Mutating a nanobody against a Paenibacillus sigma factor

The target is an ECF-subfamily RNA polymerase sigma-70 factor from Paenibacillus, or possibly one domain of it: MKGTAVPSEKNEMRDASKSLSFGEKTEILKRYEAFSYQIAHYLLQEERAAQSAAEGALLELYRSEEFFRLTAIQKGEYVRKVSMKHALLVRRQADTSRMRA

The starting binder is a nanobody of 124 residues, numbered sequentially along the chain: QVQLVESGGGLVQAGGSLTLSCVASGRTFSVPAMGWFRQAPGKEREFVAAISRRLGITNYADSVKGRFTISRDDAKNTVYLQMNSLKPEETAVYYCAASRRWLGDSDEEDYVYWGQGTQVTVSS

In silico complex, binder last:
């Protein structure tokens, strides 16, 4: 890896050598909950579906060690990609359920 | 928008067990995490445990780990707190609370809906 510890992110790289606690991870993810929901809602136009997609996205981010090592800008891009992915998955499930009704 | 109703409180001897229930109604999809706080006489309300309703991810206060188990039945909009090996100092009013956060953290400020509370009394 050619990454250097960015001055403002040196402490984040230090955290990568030690497992982040539940509280540390949730504090970071709080910054992105609204953003994830907004992306999902834009794509799905339905509160229940958007909530489901955002929960799935945040769970994937919670489980990703890579995510927590990223810079703030990189984290934002990662959240966008994962949130769009989960919104698409929810939409496909909704389409399938509607066909069964 | 969300109503919470606790049940299952009562009197129990030290070392005994008790299960609390909390039923949520209303726009429950808007509160993905639910949990329990307690307030002993003369003390600040403190976090006990929380669970993400759909995902099942749990969080416990250190003082109850290994003795308390939080669980849920998402189809019934209900969470449960199984309390084993109860101690007299756990005598308190136990409150059910619901959060807009996707995970249940220990920060009381993140919980936006609260039940009326149920009394648990642990006798010596």
């Amino acid at each position: 890896m050619k990454g250097t510890a960015v001055p403002s992110e040196k402490n984040e790289m230090r955290d990568a050598s030690k497992s982040l606690s539940f509280g540390e991870k949730t504090e970071i993810l709080k910054r992105y909950e609204a953003f994830s929901y907004q992306i999902a809602h834009y794509l799905l136009q339905e509160e229940r579906a958007a909530q489901s997609a955002a929960e799935g996205a945040l769970l994937e981010l919670y489980r990703s060690e890579e995510f927590f090592r990223l810079t703030a800008i990189q984290k934002g891009e990662y959240v966008r990609k994962v949130s769009m992915k989960h919104a698409l998955l929810v939409r496909r499930q909704a389409d399938t359920s509607r066909m069964r009704a | 928008q969300v109503q919470l109703v606790e049940s299952g409180g009562g009197l129990v001897q030290a070392g005994g067990s008790l299960t609390l229930s909390c039923v949520a109604s209303g726009r429950t999809f808007s509160v993905p995490a639910m949990g329990w706080f307690r307030q002993a006489p003369g003390k600040e309300r403190e976090f006990v445990a929380a669970i993400s309703r759909r995902l099942g991810i749990t969080n416990y206060a250190d003082s109850v780990k290994g003795r308390f188990t939080i669980s849920r039945d998402d189809a019934k909009n209900t969470v449960y707190l199984q309390m084993n090996s109860l101690k007299p100092e756990e005598t308190a009013v136990y409150y059910c609370a619901a959060s807009r956060r996707w995970l249940g953290d220990s920060d009381e400020e993140d919980y936006v809906y609260w039940g009326q509370g149920t009394q648990v009394t642990v006798s010596s």

The site is helical. The target offers a largely hydrophobic patch of Phe22, Thr26, Leu29, Leu58, Leu59 and Tyr62, bordered by Lys30 and Glu33, along with a polar stretch running from Glu47 to Glu55. The nanobody's CDR1 faces the polar stretch, CDR3 covers much of the patch and its charged border, and CDR2 touches both regions. All structures and binding effects here are computed rather than measured, so they may be mistaken. Each round mutates the baseline, meaning the best design so far, and is compared with it.

1. We begin in the binder's CDR3 with L103I+G104L. Leu103 rests against the target's Phe22, Thr26 and Tyr62, while Gly104 only grazes Phe22. Computed binding goes down sharply, and the starting design remains the baseline. The variant has no reliable placement on the target, so we cannot read its contacts. Isoleucine branches close to the backbone, and replacing glycine adds bulk while restricting the backbone's angles. Either could distort the loop.

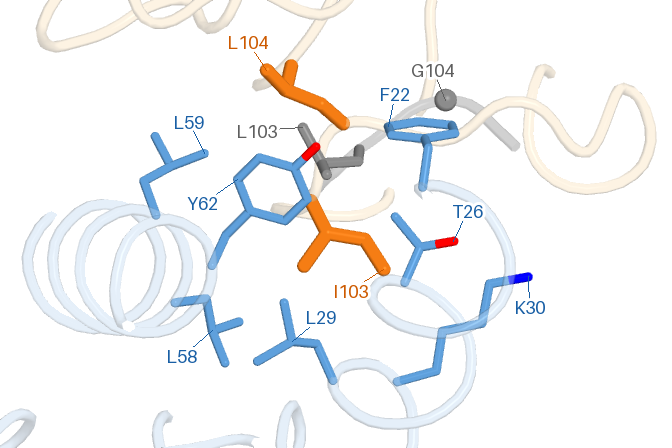
L103I+G104L is shown near target Phe22, Thr26 and Tyr62, with old side chains gray, new ones orange and target residues blue. These views use one predicted model apiece and draw its polar contacts as dashes; some don't hold up in repeat predictions, and the text doesn't count them.

2. Next comes P32I in CDR1, where the binder's proline lies against target Glu55. The mutation is predicted to be harmful, and we keep the proline. No dependable pose emerges. Proline is compact and constrains the backbone, so a larger, branched side chain may both loosen the loop and crowd the target helix.

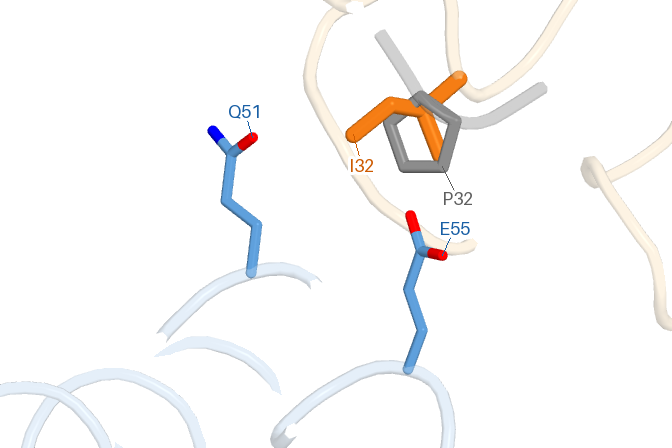
P32I is shown with target Gln51 and Glu55.

3. F29W+L55S changes both CDR1 and CDR2. The binder's Phe29 lies on target Glu47 and Arg48, and its Leu55 touches target Leu59. The pair is computed to be favorable and becomes the baseline. Trp29 keeps the old contacts and also reaches Gln51, while Ser55 still touches Leu59. Long polar side chains have hydrocarbon stems on which a ring can rest, and the broader indole plausibly covers them better. The serine may contribute too, since the mutations arrive together.

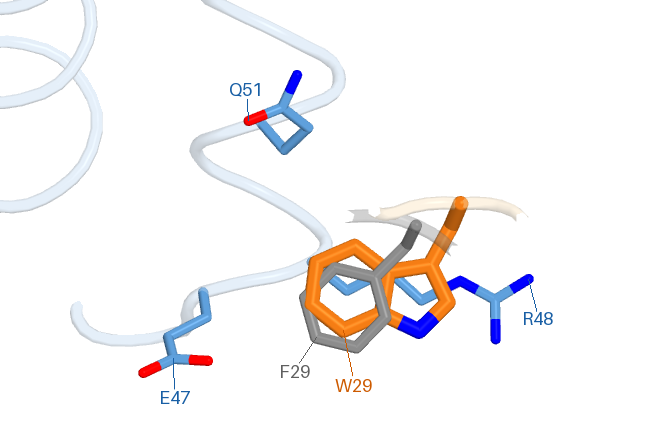
F29W is shown against target Glu47, Arg48 and Gln51.

4. Back in CDR3, we try L103Y+D107R. Leu103 sits on the target's Phe22, Thr26 and Tyr62, and Asp107 is just within reach of its Lys30. Computed binding goes down, so neither mutation is kept. Tyr103 holds on to Phe22 and Thr26 but loses Tyr62. Arg107 puts a positive charge close to Lys30, and the salt bridges from binder Asp105 and Asp110 to that lysine disappear. Repulsion may be unsettling the acidic part of the loop, although the tyrosine's fit could also be responsible.

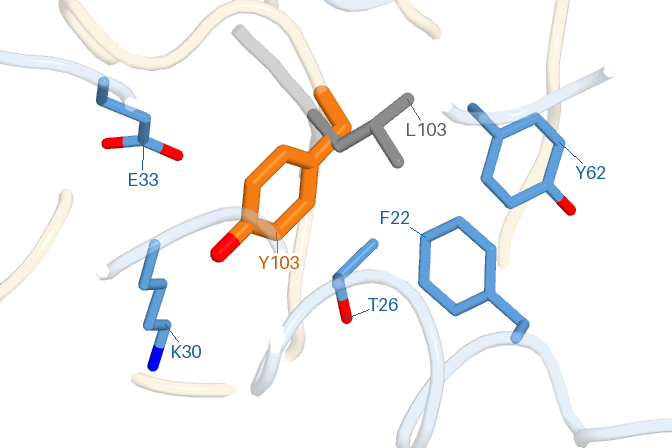
L103Y is shown among target Phe22, Thr26, Lys30, Glu33 and Tyr62.

5. With P32N, a small polar residue replaces the CDR1 proline that touches target Glu55. This is predicted to be very harmful, and the baseline stands. Asn32 still meets Glu55, but the nearby binder residue Trp29 loses Gln51. Since both a hydrophobic and a polar replacement fare poorly, the likely common cause is the loss of proline's hold on the shape of the loop.

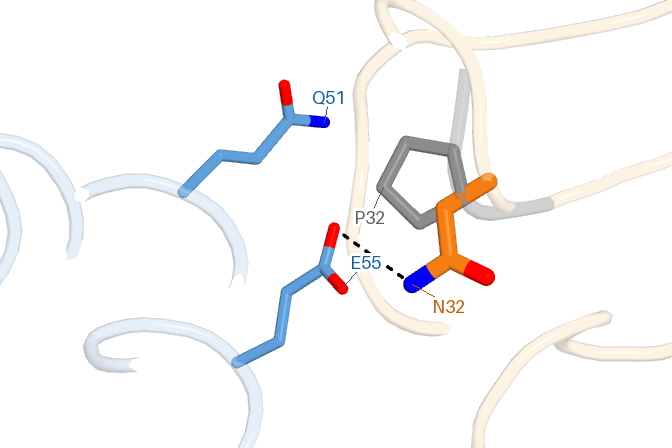
P32N is shown beside target Gln51 and Glu55.

6. R53W+N59Y brings aromatic residues into CDR2. The binder's Arg53 has no persistent contact with the target, while its Asn59 touches target Phe22. Computed binding goes up, and we carry both mutations forward. Tyr59 lies against Phe22, binder Asp105 now touches that ring as well, and Trp53 makes no lasting target contact. Packing one aromatic ring against another is an appealing explanation, but an indirect effect of Trp53 on the loop cannot be excluded.

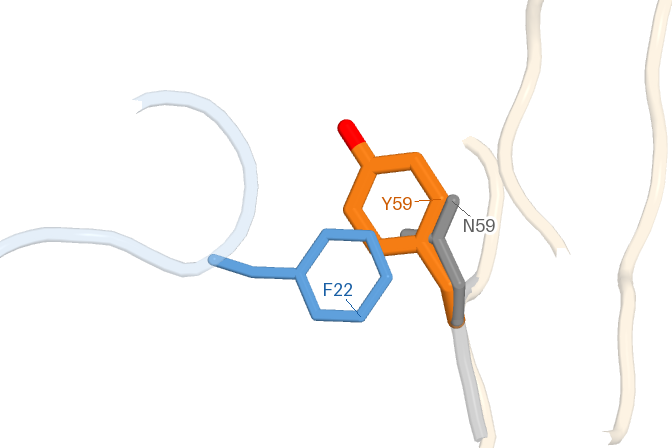
N59Y is shown next to target Phe22.

7. Now consider R54M. This CDR2 arginine donates a hydrogen bond to the backbone of target Ser52 and lies along Glu55. The mutation is computed to be strongly unfavorable and is dropped. The variant cannot be placed with confidence. Methionine preserves a long, flexible side chain but has neither the charge nor the hydrogen-bond donors, which suggests that arginine's polar tip is what this acidic part of the target needs.

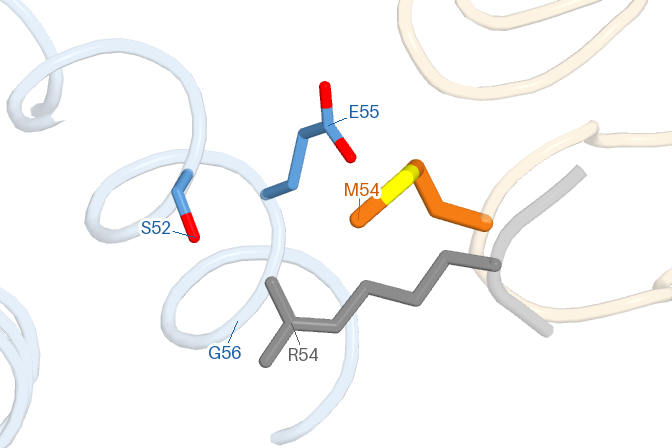
R54M, laid onto the earlier design's pose, is shown with target Ser52, Glu55 and Gly56.

8. P32I returns, this time on the baseline carrying the mutations from rounds 3 and 6. Binder Pro32 still rests on target Glu55. Computed binding falls steeply, and the proline stays. Once more there is no trustworthy pose. Seeing a loss in two backgrounds strengthens the inference that CDR1 depends on proline's particular geometry.

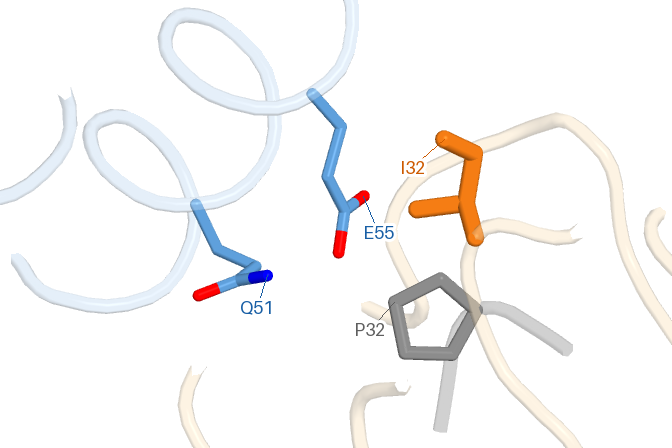
P32I is shown near target Gln51 and Glu55.

9. Y59F removes only the hydroxyl from the binder tyrosine that lies on target Phe22. The change is predicted to be harmful, so Tyr59 remains. Phe59 touches the same target ring, and the contacts do not explain the difference. The hydroxyl might suit a partly exposed position or support the nanobody's own structure, but an aromatic ring alone does not appear to match tyrosine.

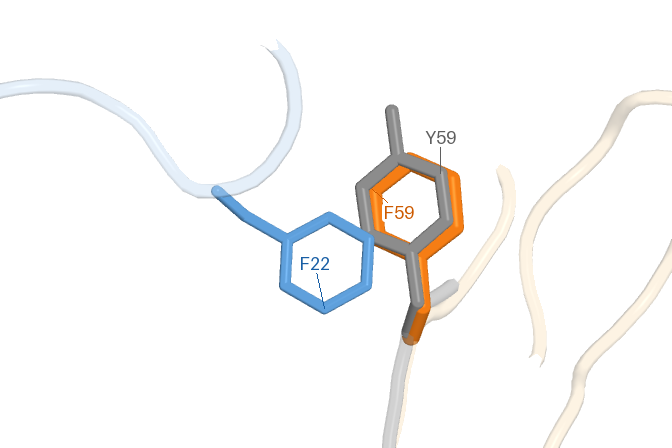
Y59F is shown beside target Phe22.

10. In Y59N+L103F, binder position 59 reverts to asparagine and position 103 gains a ring. Beforehand, Tyr59 touches target Phe22, and Leu103 touches Phe22, Thr26 and Tyr62. The combination is computed to be unfavorable and is set aside. Asn59 retains Phe22, Phe103 adds Leu29 to the leucine's contacts, and binder Ile57 reaches Phe22. However, binder Trp102 loses Leu29 and its hydrogen bond to Glu33, and Asp105 leaves Phe22. The new ring may gain its place at its neighbor's expense, though giving up Tyr59 could also account for the decline.

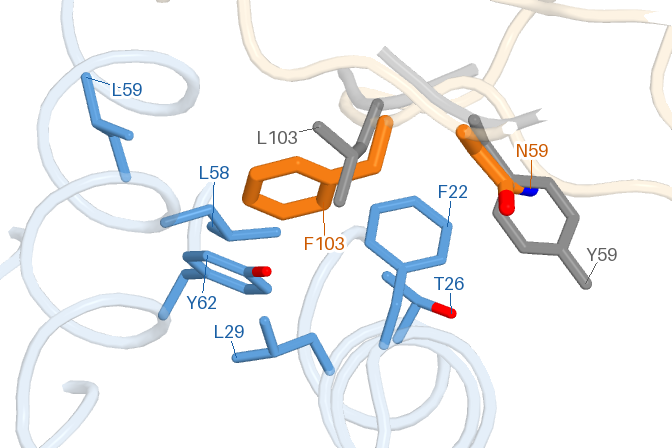
L103F and Y59N are shown with target Phe22, Thr26, Leu29, Leu58, Leu59 and Tyr62.

11. D105Y+D107N neutralizes a pair of CDR3 aspartates. In the current baseline both form salt bridges with target Lys30, and Asp105 also touches Phe22. Computed binding goes down a long way, and both aspartates are retained. The modelled complex is too uncertain to inspect. As in round 4, the result fits a need for negative charge around Lys30, although the bulk of Tyr105 may be a problem of its own.

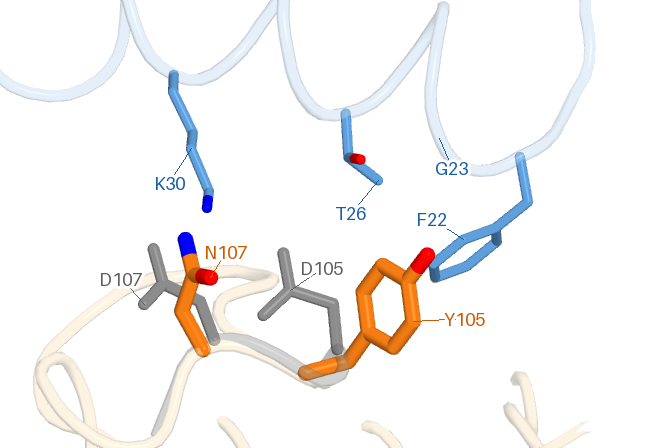
D105Y+D107N, laid onto the earlier design's pose, is shown near target Phe22, Thr26 and Lys30.

12. We turn to W29F+D105P. The binder's Trp29 covers target Glu47, Arg48 and Gln51, while its Asp105 touches Phe22 and pairs with Lys30. Together these mutations are predicted to be very harmful, leaving the baseline unchanged. No convincing pose is found. Phe29 is compatible with a bound pose in the starting design, so suspicion falls more on Pro105, which removes a charge and constrains the CDR3 backbone. This round cannot separate the effects.

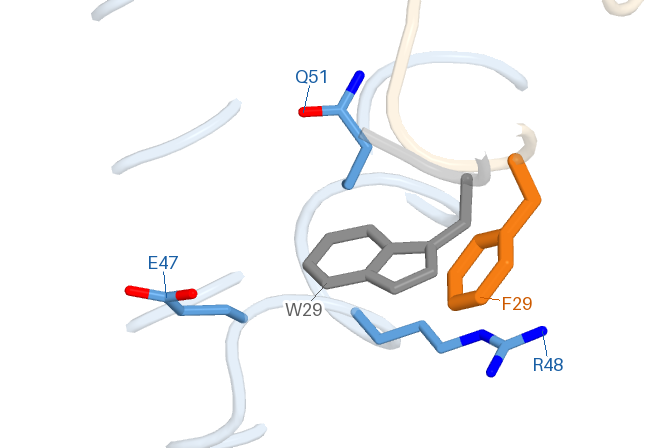
W29F, with the variant laid onto the earlier design's pose, is shown by target Glu47, Arg48 and Gln51.

13. W102D alters a residue in the middle of the interface. This CDR3 tryptophan contacts the target's Leu29, Glu33, Leu58, Leu59 and Tyr62, and hydrogen-bonds to Glu33. The mutation is computed to be highly unfavorable, and we discard it. The variant finds no well-defined position on the target. Aspartate would probably leave the hydrophobic surface uncovered while bringing a negative charge close to Glu33 and Glu55.

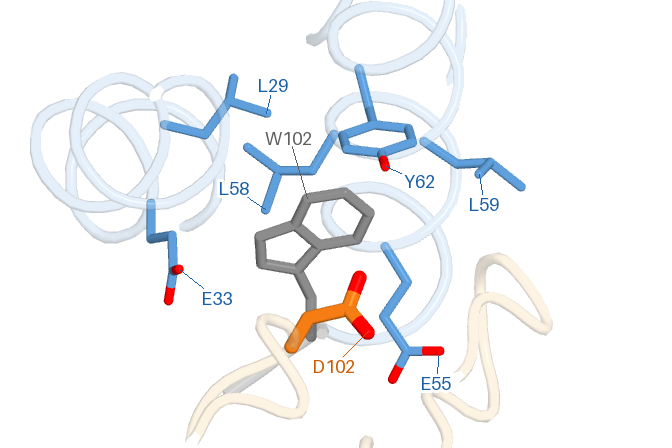
W102D, laid onto the earlier design's pose, is shown among target Leu29, Glu33, Glu55, Leu58, Leu59 and Tyr62.

14. At the same binder position, W102F replaces the tryptophan that spans the target's leucines and Tyr62 and hydrogen-bonds to Glu33. This is predicted to be helpful, and it gives us a new baseline. Phe102 lies against Glu33, Glu55 and Leu58, with a backbone hydrogen bond to Glu33. The contacts from this position to Leu29, Leu59 and Tyr62 are gone, as is that of binder Asp105 with Phe22. Perhaps the smaller ring seats more comfortably while preserving the hydrophobic character that aspartate lacks. Touching more of the target does not necessarily mean fitting it better.

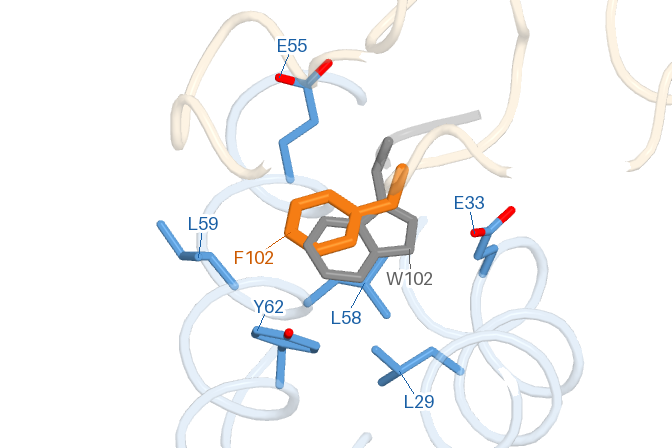
W102F is shown among target Leu29, Glu33, Glu55, Leu58, Leu59 and Tyr62.

15. Y59W+L103I enlarges one binder side chain and reshapes another. Tyr59 lies on target Phe22, and Leu103 now touches Thr26 and Tyr62. Computed binding drops markedly, and neither mutation is adopted. Trp59 keeps Phe22, Ile103 touches Phe22 as well as Thr26 and Tyr62, and binder Ile57 gains Leu59. Binder Asp105 even loses its close approach to the like-charged Glu27. These contacts do not account for the loss. Ile103 also appears in round 1, hinting that its branching is awkward here, but it is never tested alone.

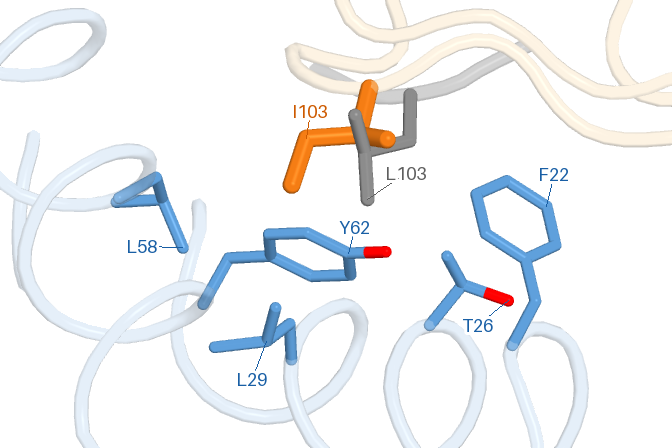
L103I is shown with target Phe22, Thr26, Leu29, Leu58 and Tyr62.

16. F102R+L103G replaces adjacent hydrophobic residues in CDR3. Phe102 contacts target Glu33, Glu55 and Leu58, with its backbone hydrogen bond to Glu33, and Leu103 rests on Thr26 and Tyr62. The pair is computed to be severely unfavorable, so the baseline holds. No reliable pose remains. Arginine could in principle pair with the nearby glutamates, but that seemingly cannot make up for losing both the ring and the leucine.

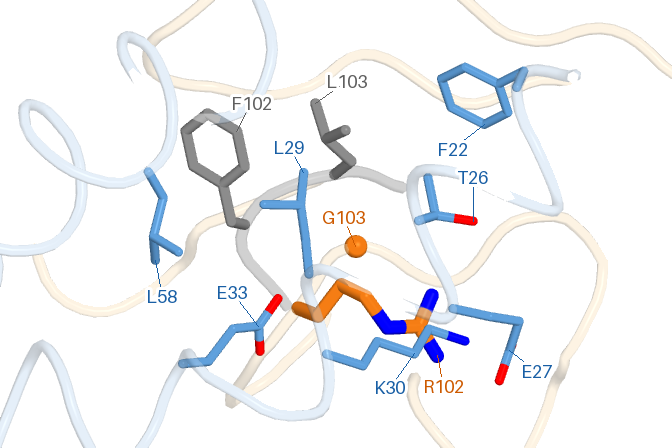
F102R+L103G, laid onto the earlier design's pose, is shown near target Phe22, Thr26, Leu29, Lys30, Glu33 and Leu58.

The best design overall comes from round 14 and carries F29W+R53W+L55S+N59Y+W102F. Its modelled interface is confident, and its predicted binding is far better than that of the start. Here is its sequence: QVQLVESGGGLVQAGGSLTLSCVASGRTWSVPAMGWFRQAPGKEREFVAAISWRSGITYYADSVKGRFTISRDDAKNTVYLQMNSLKPEETAVYYCAASRRFLGDSDEEDYVYWGQGTQVTVSS

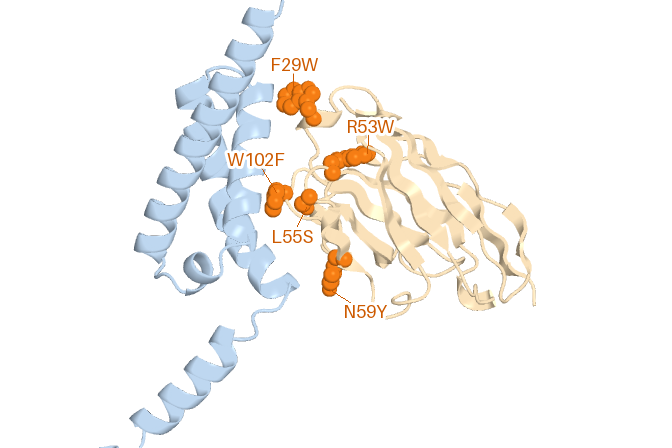
The final complex is shown with the target pale blue, the binder pale orange and the side chains that differ from the start as orange spheres.

So what does this target want? At the center, the predictions favor a hydrophobic ring at binder position 102, with phenylalanine ahead of tryptophan, beside Leu103 on target Thr26 and Tyr62. At position 59 they prefer tyrosine to phenylalanine against target Phe22. Along the polar stretch, they favor Pro32 against Glu55 and Arg54 donating a hydrogen bond to the Ser52 backbone. Binder Trp29 over Glu47, Arg48 and Gln51 belongs to a favorable pair, though its own share is unresolved, as are those of Trp53 and Ser55.

The favored design also complements the target's charges. Binder Asp105, Asp107 and Asp110 gather around Lys30, while Arg27 pairs with target Glu47 and Arg101 with Glu33, despite lying near Lys30. The predictions argue against replacing Pro32, removing the polar tip of Arg54 or putting a charge at position 102. On the weaker evidence of paired mutations, they also discourage replacing Leu103 and neutralizing or reversing the negative charges that face Lys30.